Interviewer: The target is the replicative helicase inhibitor G39P N-terminal domain-containing protein from an unclassified Clostridium.

Target sequence: MNKEVFKEQMDILLIAYPNWRIKETDPTTMKVWYESLTENGFNDDNFPKVVKAYMTKECLPPTIASLIDCKKRNGLYEKKKPKLNFVYRDL

Starting nanobody, numbered sequentially: QVQLVESGGGLVRPGGSLRLSCAASGSSIKTLIMGWYRQAPGKQRELVARIFTNGVTNYADSVKGRFTISRDNAKNAVYLQMNSLKPEDTAVYYCNAISARYGREDYWGQGTQVTVSS

In silico complex, binder last:
């Protein structure tokens, strides 16, 4: 995920959830969030969509887990190439 | 950098309507989080409505269902439609812009007076 996209979306969430007790100025905290979200399939395409979906439905500030759950509930996965090996052999 | 000018304030009877406008210059509002705040005499400034760059809106509980924030990026303007106005809505209304690109810097208009009185 592009770091500028990450920072912009985190800033949107920080403004939307003013009671969020995240230490945004701590580089270690922000590195953990960036790496955790990236490792869980967040990218430049889906992270803004997940943030928008989260903000429309959730009253509580996000966690890494709740953003992952929001991504799953909305079907906002990274795109994958089709797996062809099962289609031809199973017939 | 961003200049904000409010208009559309005035005197209205209870139950009436007003439409506030905020004209922005110096930068496009397309990348800004826009909002309306109000301050009544002797009270703290409070958020009334906010519209994010992704189109999500937030409202104070006291105005939900009565007020609507909207943005027009082509006109570089933000609006607050105020319906079913009450005396407690009497305040100076301020346009606000927040830029995430510059450490979440706030920009403020000069304000427009709204007075709801019989």
């Amino acid at each position: 995920m592009n770091k500028e996209v990450f920072k912009e979306q985190m800033d949107i969430l920080l403004i939307a959830y003013p009671n969020w007790r995240i230490k945004e100025t701590d580089p270690t905290t922000m590195k953990v969030w960036y790496e955790s979200l990236t490792e869980n399939g967040f990218n430049d395409d889906n992270f803004p969509k997940v943030v928008k979906a989260y903000m429309t439905k959730e009253c509580l500030p996000p966690t890494i887990a709740s953003l992952i759950d929001c991504k799953k509930r909305n079907g906002l996965y990274e795109k994958k190439k089709p797996k062809l090996n099962f289609v031809y052999r199973d017939l | 950098q961003v200049q904000l000018v409010e208009s559309g304030g005035g005197l209205v009877r209870p139950g009436g309507s007003l439409r506030l406008s905020c004209a922005a210059s110096g930068s496009s509002i397309k990348t800004l989080i826009m909002g309306w705040y109000r301050q009544a005499p002797g009270k703290q400034r409070e958020l009334v409505a906010r519209i994010f760059t992704n189109g999500v809106t937030n409202y104070a509980d006291s105005v939900k269902g009565r007020f609507t924030i909207s943005r027009d990026n082509a006109k570089n303007a933000v609006y607050l439609q105020m319906n079913s106005l009450k005396p407690e809505d009497t305040a100076v209304y301020y346009c606000n812009a927040i830029s995430a690109r510059y450490g979440r810097e706030d920009y403020w208009g000069q304000g427009t007076q709204v007075t709801v009185s019989s």

Designer: Every structure and binding outcome here is a computed prediction, not a measurement.

Interviewer: F52A, in the binder's CDR2, would impair recognition of the target. True?

Designer: True, predicted recognition falls sharply. The F52 ring rests against the target's I15, A16 and M55, and with alanine no reliable binding pose emerges. A methyl group probably cannot cover that hydrophobic patch.

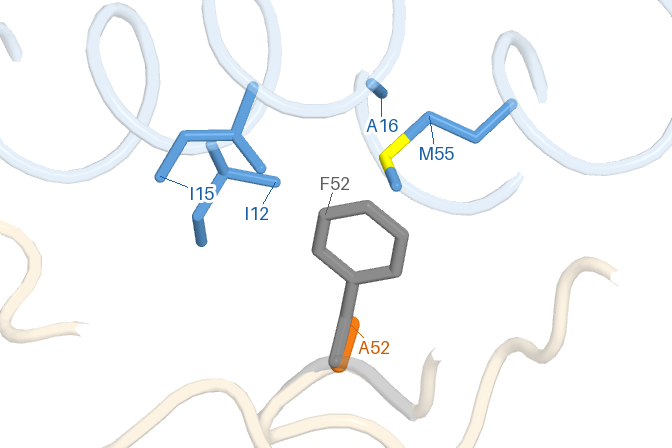
F52A overlaid on the earlier pose, with the old side chain gray, the new one orange and target I12, I15, A16 and M55 blue. Only one of the repeated predictions is pictured each time, with dashes for its possible hydrogen bonds; the text follows the consensus of the predictions, so the two can differ.

Interviewer: Would F52L, V56K, I98T and R104G together strengthen the binder's grip?

Designer: No, the predicted grip is far weaker. In the baseline, V56 meets target M55, while I98 and R104 in CDR3 join F52 around target I15. R104 also forms salt bridges with target D11 and E24. The mutant gives up hydrophobic surface and those charge pairs, and has no dependable pose, but I can't single out one mutation.

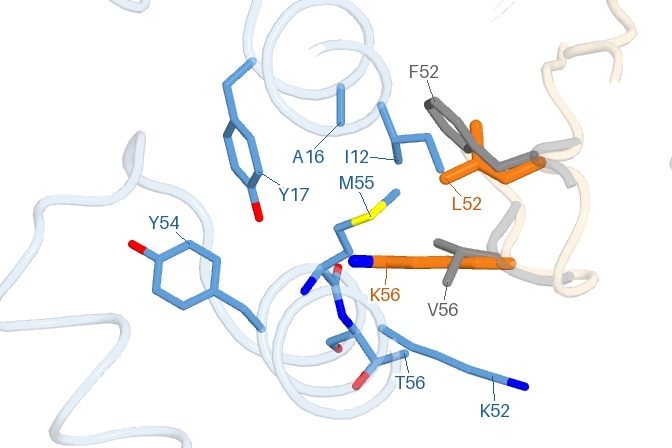
F52L and V56K overlaid on the earlier pose, near target residues including A16, K52 and M55.

Interviewer: Would I33L, in CDR1, leave it binding any differently from the baseline?

Designer: Yes, more weakly in the prediction. Isoleucine sits against target I15, whereas leucine only grazes it. The binder's I98 and R104 also lose I15, and its N54 stops leaning on target K52. The two side chains are the same size, so where they branch seems to matter.

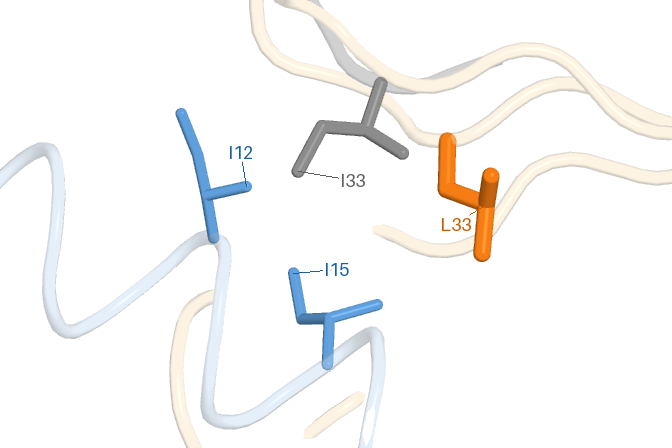
I33L beside target I12 and I15.

Interviewer: Is V56F, in CDR2, likely to strengthen binding?

Designer: No, it is predicted to weaken binding greatly. Valine's contact with target M55 gives way to no trustworthy pose at all. Phenylalanine is hydrophobic too, but its rigid ring may be too bulky here.

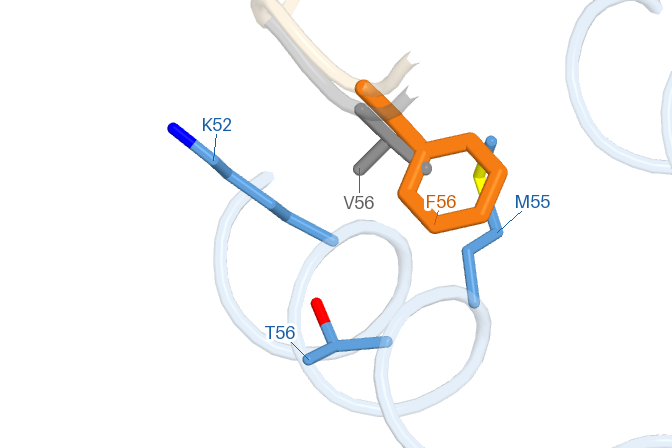
V56F with target K52, M55 and T56.

Interviewer: N54M, also in CDR2, would impair recognition. True?

Designer: True, and the predicted loss is large. N54 lies against target K52, with a hydrogen bond between them involving the backbone. Methionine is longer and lacks the polar amide, and the complex becomes uncertain.

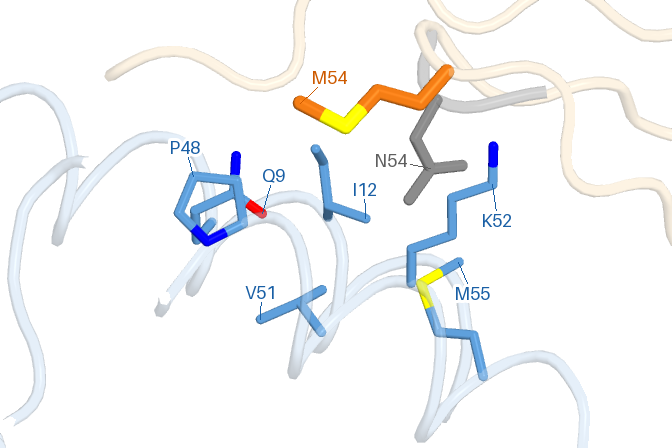
N54M overlaid on the earlier pose, near target residues including V51, K52 and M55.

Interviewer: Would N54S strengthen the grip?

Designer: No, the modelled grip weakens severely, again without a credible pose. Serine is small and polar, so polarity alone apparently cannot replace asparagine's fit against target K52.

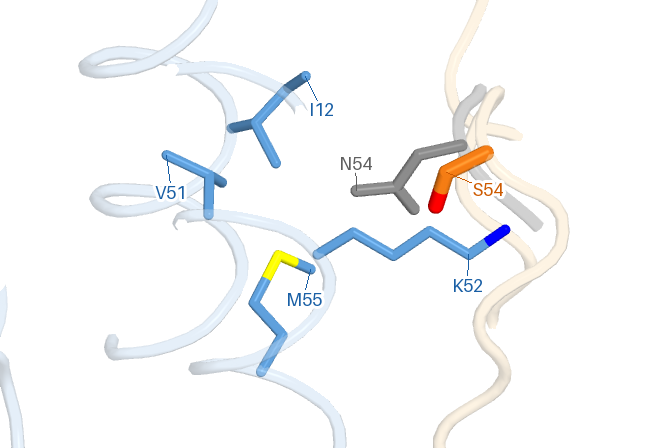
N54S overlaid on the earlier pose, with target I12, V51, K52 and M55.

Interviewer: Would V56L leave it binding any differently?

Designer: No, essentially no differently in the prediction. Leucine keeps target M55 and also reaches target K52, with no evident benefit. The position seems to accept a somewhat larger aliphatic side chain, though not the ring. The baseline keeps valine.

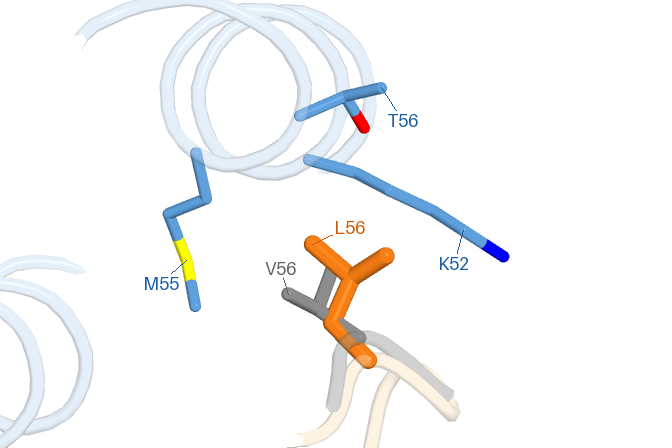
V56L with target K52, M55 and T56.

Interviewer: Is N54G likely to strengthen binding?

Designer: No, predicted binding is far weaker, with no convincing pose. Glycine can adopt the unusual backbone angles that asparagine often takes in turns, yet that isn't enough. Taken with methionine and serine, this suggests the asparagine side chain itself matters beside target K52.

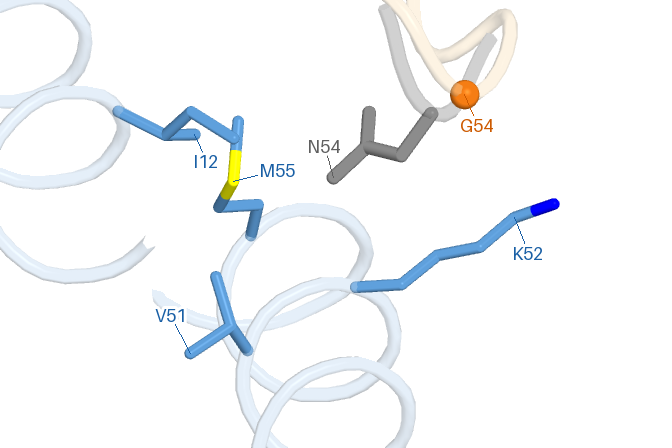
N54G overlaid on the earlier pose, with target I12, V51, K52 and M55.

Interviewer: T57E, in CDR2, would impair recognition. True?

Designer: Not true; predicted recognition improves, and this mutant becomes the baseline. Neither threonine nor glutamate makes lasting contact with the target, so the contacts don't explain the gain.

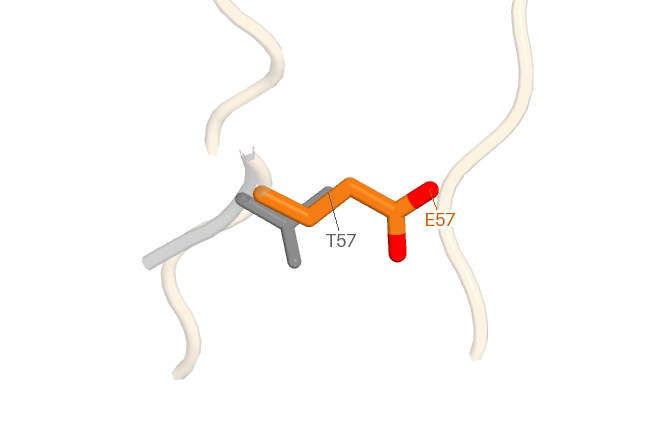
T57E, with no target residue close enough to draw.

Interviewer: Would T31P in CDR1, with A100K, R101K and E105K in CDR3, strengthen the grip?

Designer: Yes, the predicted grip strengthens, and all four carry forward. The binder shifts its pose. A100 only brushes target E8, D11 and I12, but K100 lies along target D11 and I15, forms a salt bridge with E24 and makes a backbone hydrogen bond with K7. Lysine suits such a spot, offering a hydrocarbon stem and a positive tip.

Meanwhile, the binder's R104 loses its salt bridges to target D11 and E24. Position 101 trades contact with target E8 for a light touch on K7, and positions 31 and 105 stay off the target. K100 is a plausible contributor, but these mutations arrive together.

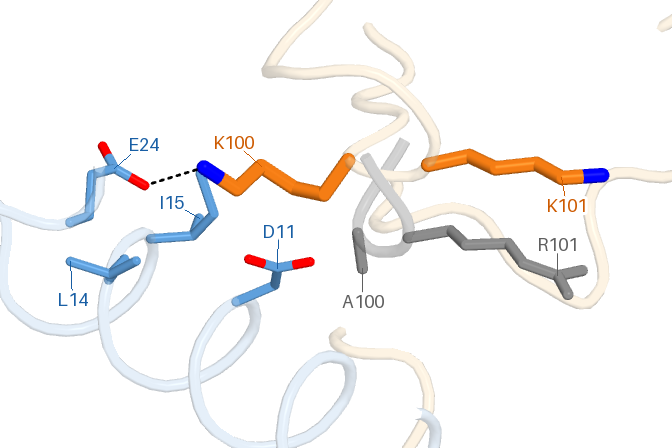
A100K and R101K, with the old binder overlaid on the new pose, beside target D11, L14, I15 and E24.

Interviewer: Would P31N, E57T, K100A and K101R leave it binding any differently?

Designer: Yes, it is expected to bind more weakly, so the baseline stands. Alanine gives up K100's contacts and just skims the target, while positions 31 and 57 make no steady contact either way. R101 pairs with target E8, R104 regains target D11 and E24, and N54 leans on target K52 again. Those restored contacts apparently don't compensate, though no single mutation can be blamed.

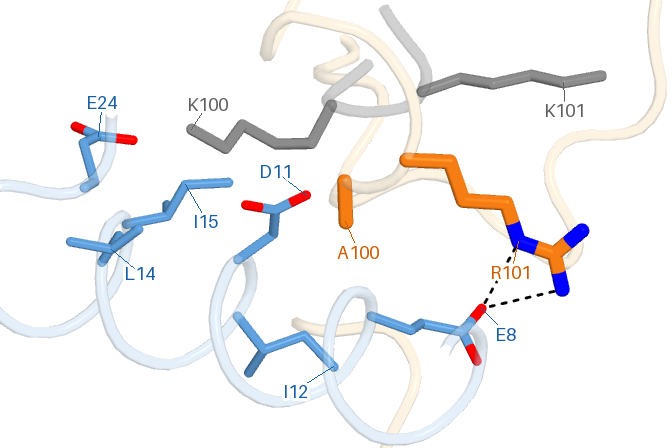
K100A and K101R near target residues including E8, D11, I15 and E24.

Interviewer: Are T53L, V56I, K100S and R104K together likely to strengthen binding?

Designer: No, predicted binding drops steeply. S100 and K104 hold none of their predecessors' contacts, and as the pose moves, the binder's R50 and I98 come off target I15. Position 53, in CDR2, goes from grazing target I12 to grazing E8, while I56 keeps valine's contacts with target K52 and M55. Uncovering I15 and losing the bridge to E24 may both hurt, but the mutations aren't separated here.

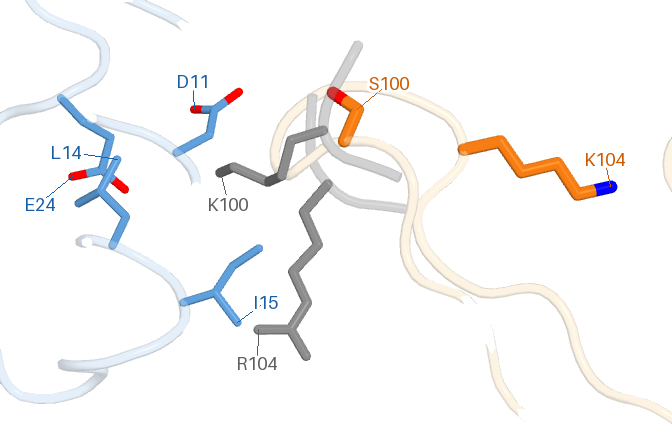
K100S and R104K with target D11, L14, I15 and E24.

Interviewer: S99I, in CDR3, would impair recognition. True?

Designer: True, predicted recognition suffers. Neither residue steadily touches the target, but the pose changes. The binder's R50 leaves target I15, and K100 loses both its hydrogen bond with target K7 and its packing against D11. The effect looks indirect, perhaps through the shape of the loop.

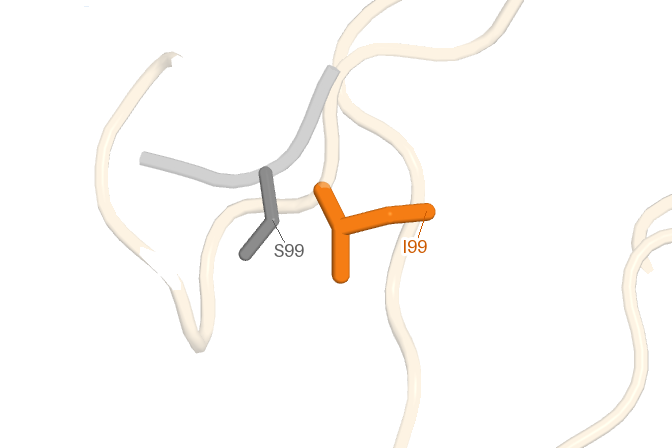
S99I, with no target residue near enough to show.

Interviewer: Would S99L strengthen the grip?

Designer: Yes, the modelled grip is stronger, making this the baseline. Leucine also stays off the target, but neighboring K100 gains contact with target L14, and the backbone hydrogen bond with target K7 passes from K100 to K101. Isoleucine branches next to the backbone and leucine farther out, which may let leucine support the loop without distorting it.

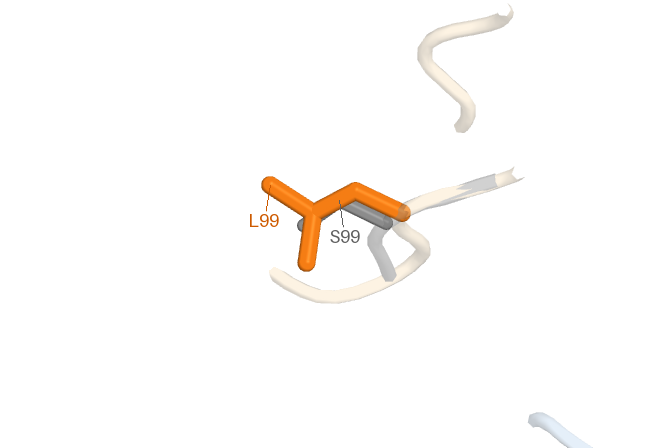
S99L, with no target residue within drawing range.

Interviewer: Would T53L alone leave it binding any differently?

Designer: Yes, far more weakly in the prediction. Threonine just brushes target I12, while leucine brushes E8 in a displaced pose. The binder's R50 loses target I15, and K100 loses its packing and salt bridge with target D11. Leucine may be too large here, and it could have contributed to the decline in the earlier mutant containing it.

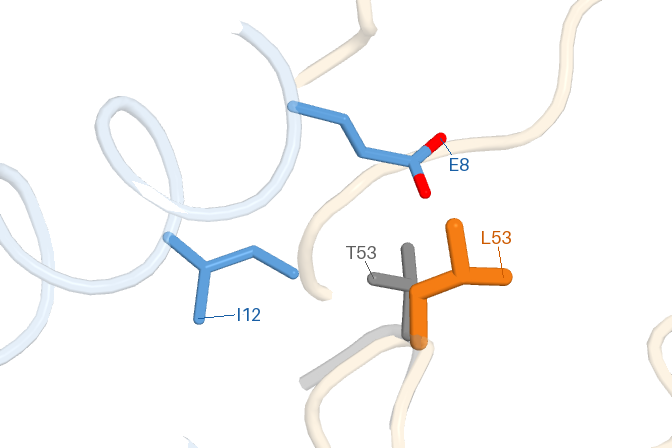
T53L beside target E8 and I12.

Interviewer: Is F52W likely to strengthen binding?

Designer: No, it is predicted to weaken binding greatly. Tryptophan keeps target I15, A16 and M55 and adds I12, but the binder's R50 and R104 lose I15, and K100 loses its salt bridge with target D11. The larger ring seems to gain local contact at the expense of the wider fit.

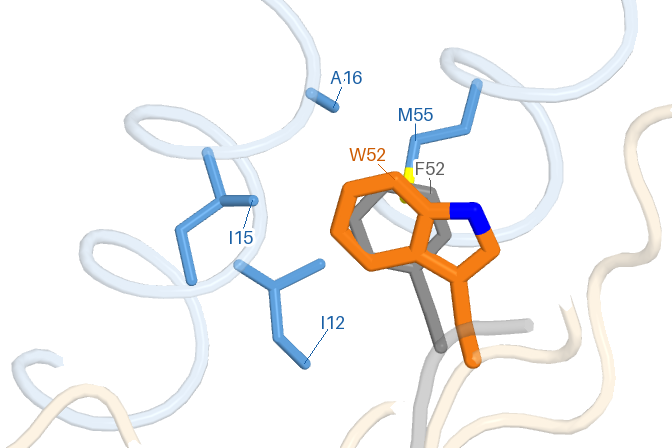
F52W with target I12, I15, A16 and M55.

Interviewer: Which design comes out best overall?

Designer: The one carrying T31P, T57E, S99L, A100K, R101K and E105K. It is predicted to bind far better than the start, with a confidently modelled interface.

Final sequence: QVQLVESGGGLVRPGGSLRLSCAASGSSIKPLIMGWYRQAPGKQRELVARIFTNGVENYADSVKGRFTISRDNAKNAVYLQMNSLKPEDTAVYYCNAILKKYGRKDYWGQGTQVTVSS

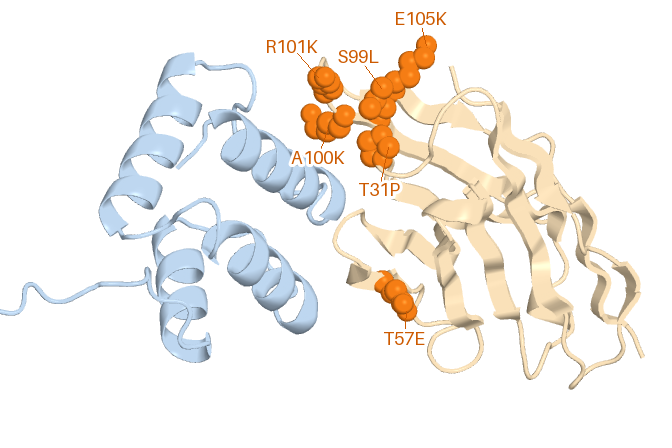
The final complex, with the target pale blue, the binder pale orange and side chains that differ from the start as orange spheres.

Interviewer: What does this target want from a binder?

Designer: The predictions favor surrounding the target's helical I15 with hydrocarbon, supplied by the binder's I33, F52 and I98 and the long side chains of R50, K100 and R104. They favor phenylalanine at binder position 52, also covering target A16 and M55, asparagine at 54 against target K52, and a modest aliphatic residue at 56 over M55.

In CDR3, the favored arrangement has K100 lying along target L14 and pairing with the acidic D11 and E24, while K101 hydrogen-bonds with target K7. Off the interface, glutamate at 57 and leucine at 99 are preferred.

The predictions argue against alanine or tryptophan at 52, leucine at 33 or 53, methionine, serine or glycine at 54, phenylalanine at 56 and isoleucine at 99. Above all, they disfavor changes that pull the binder's side chains away from target I15, even when a new contact appears nearby.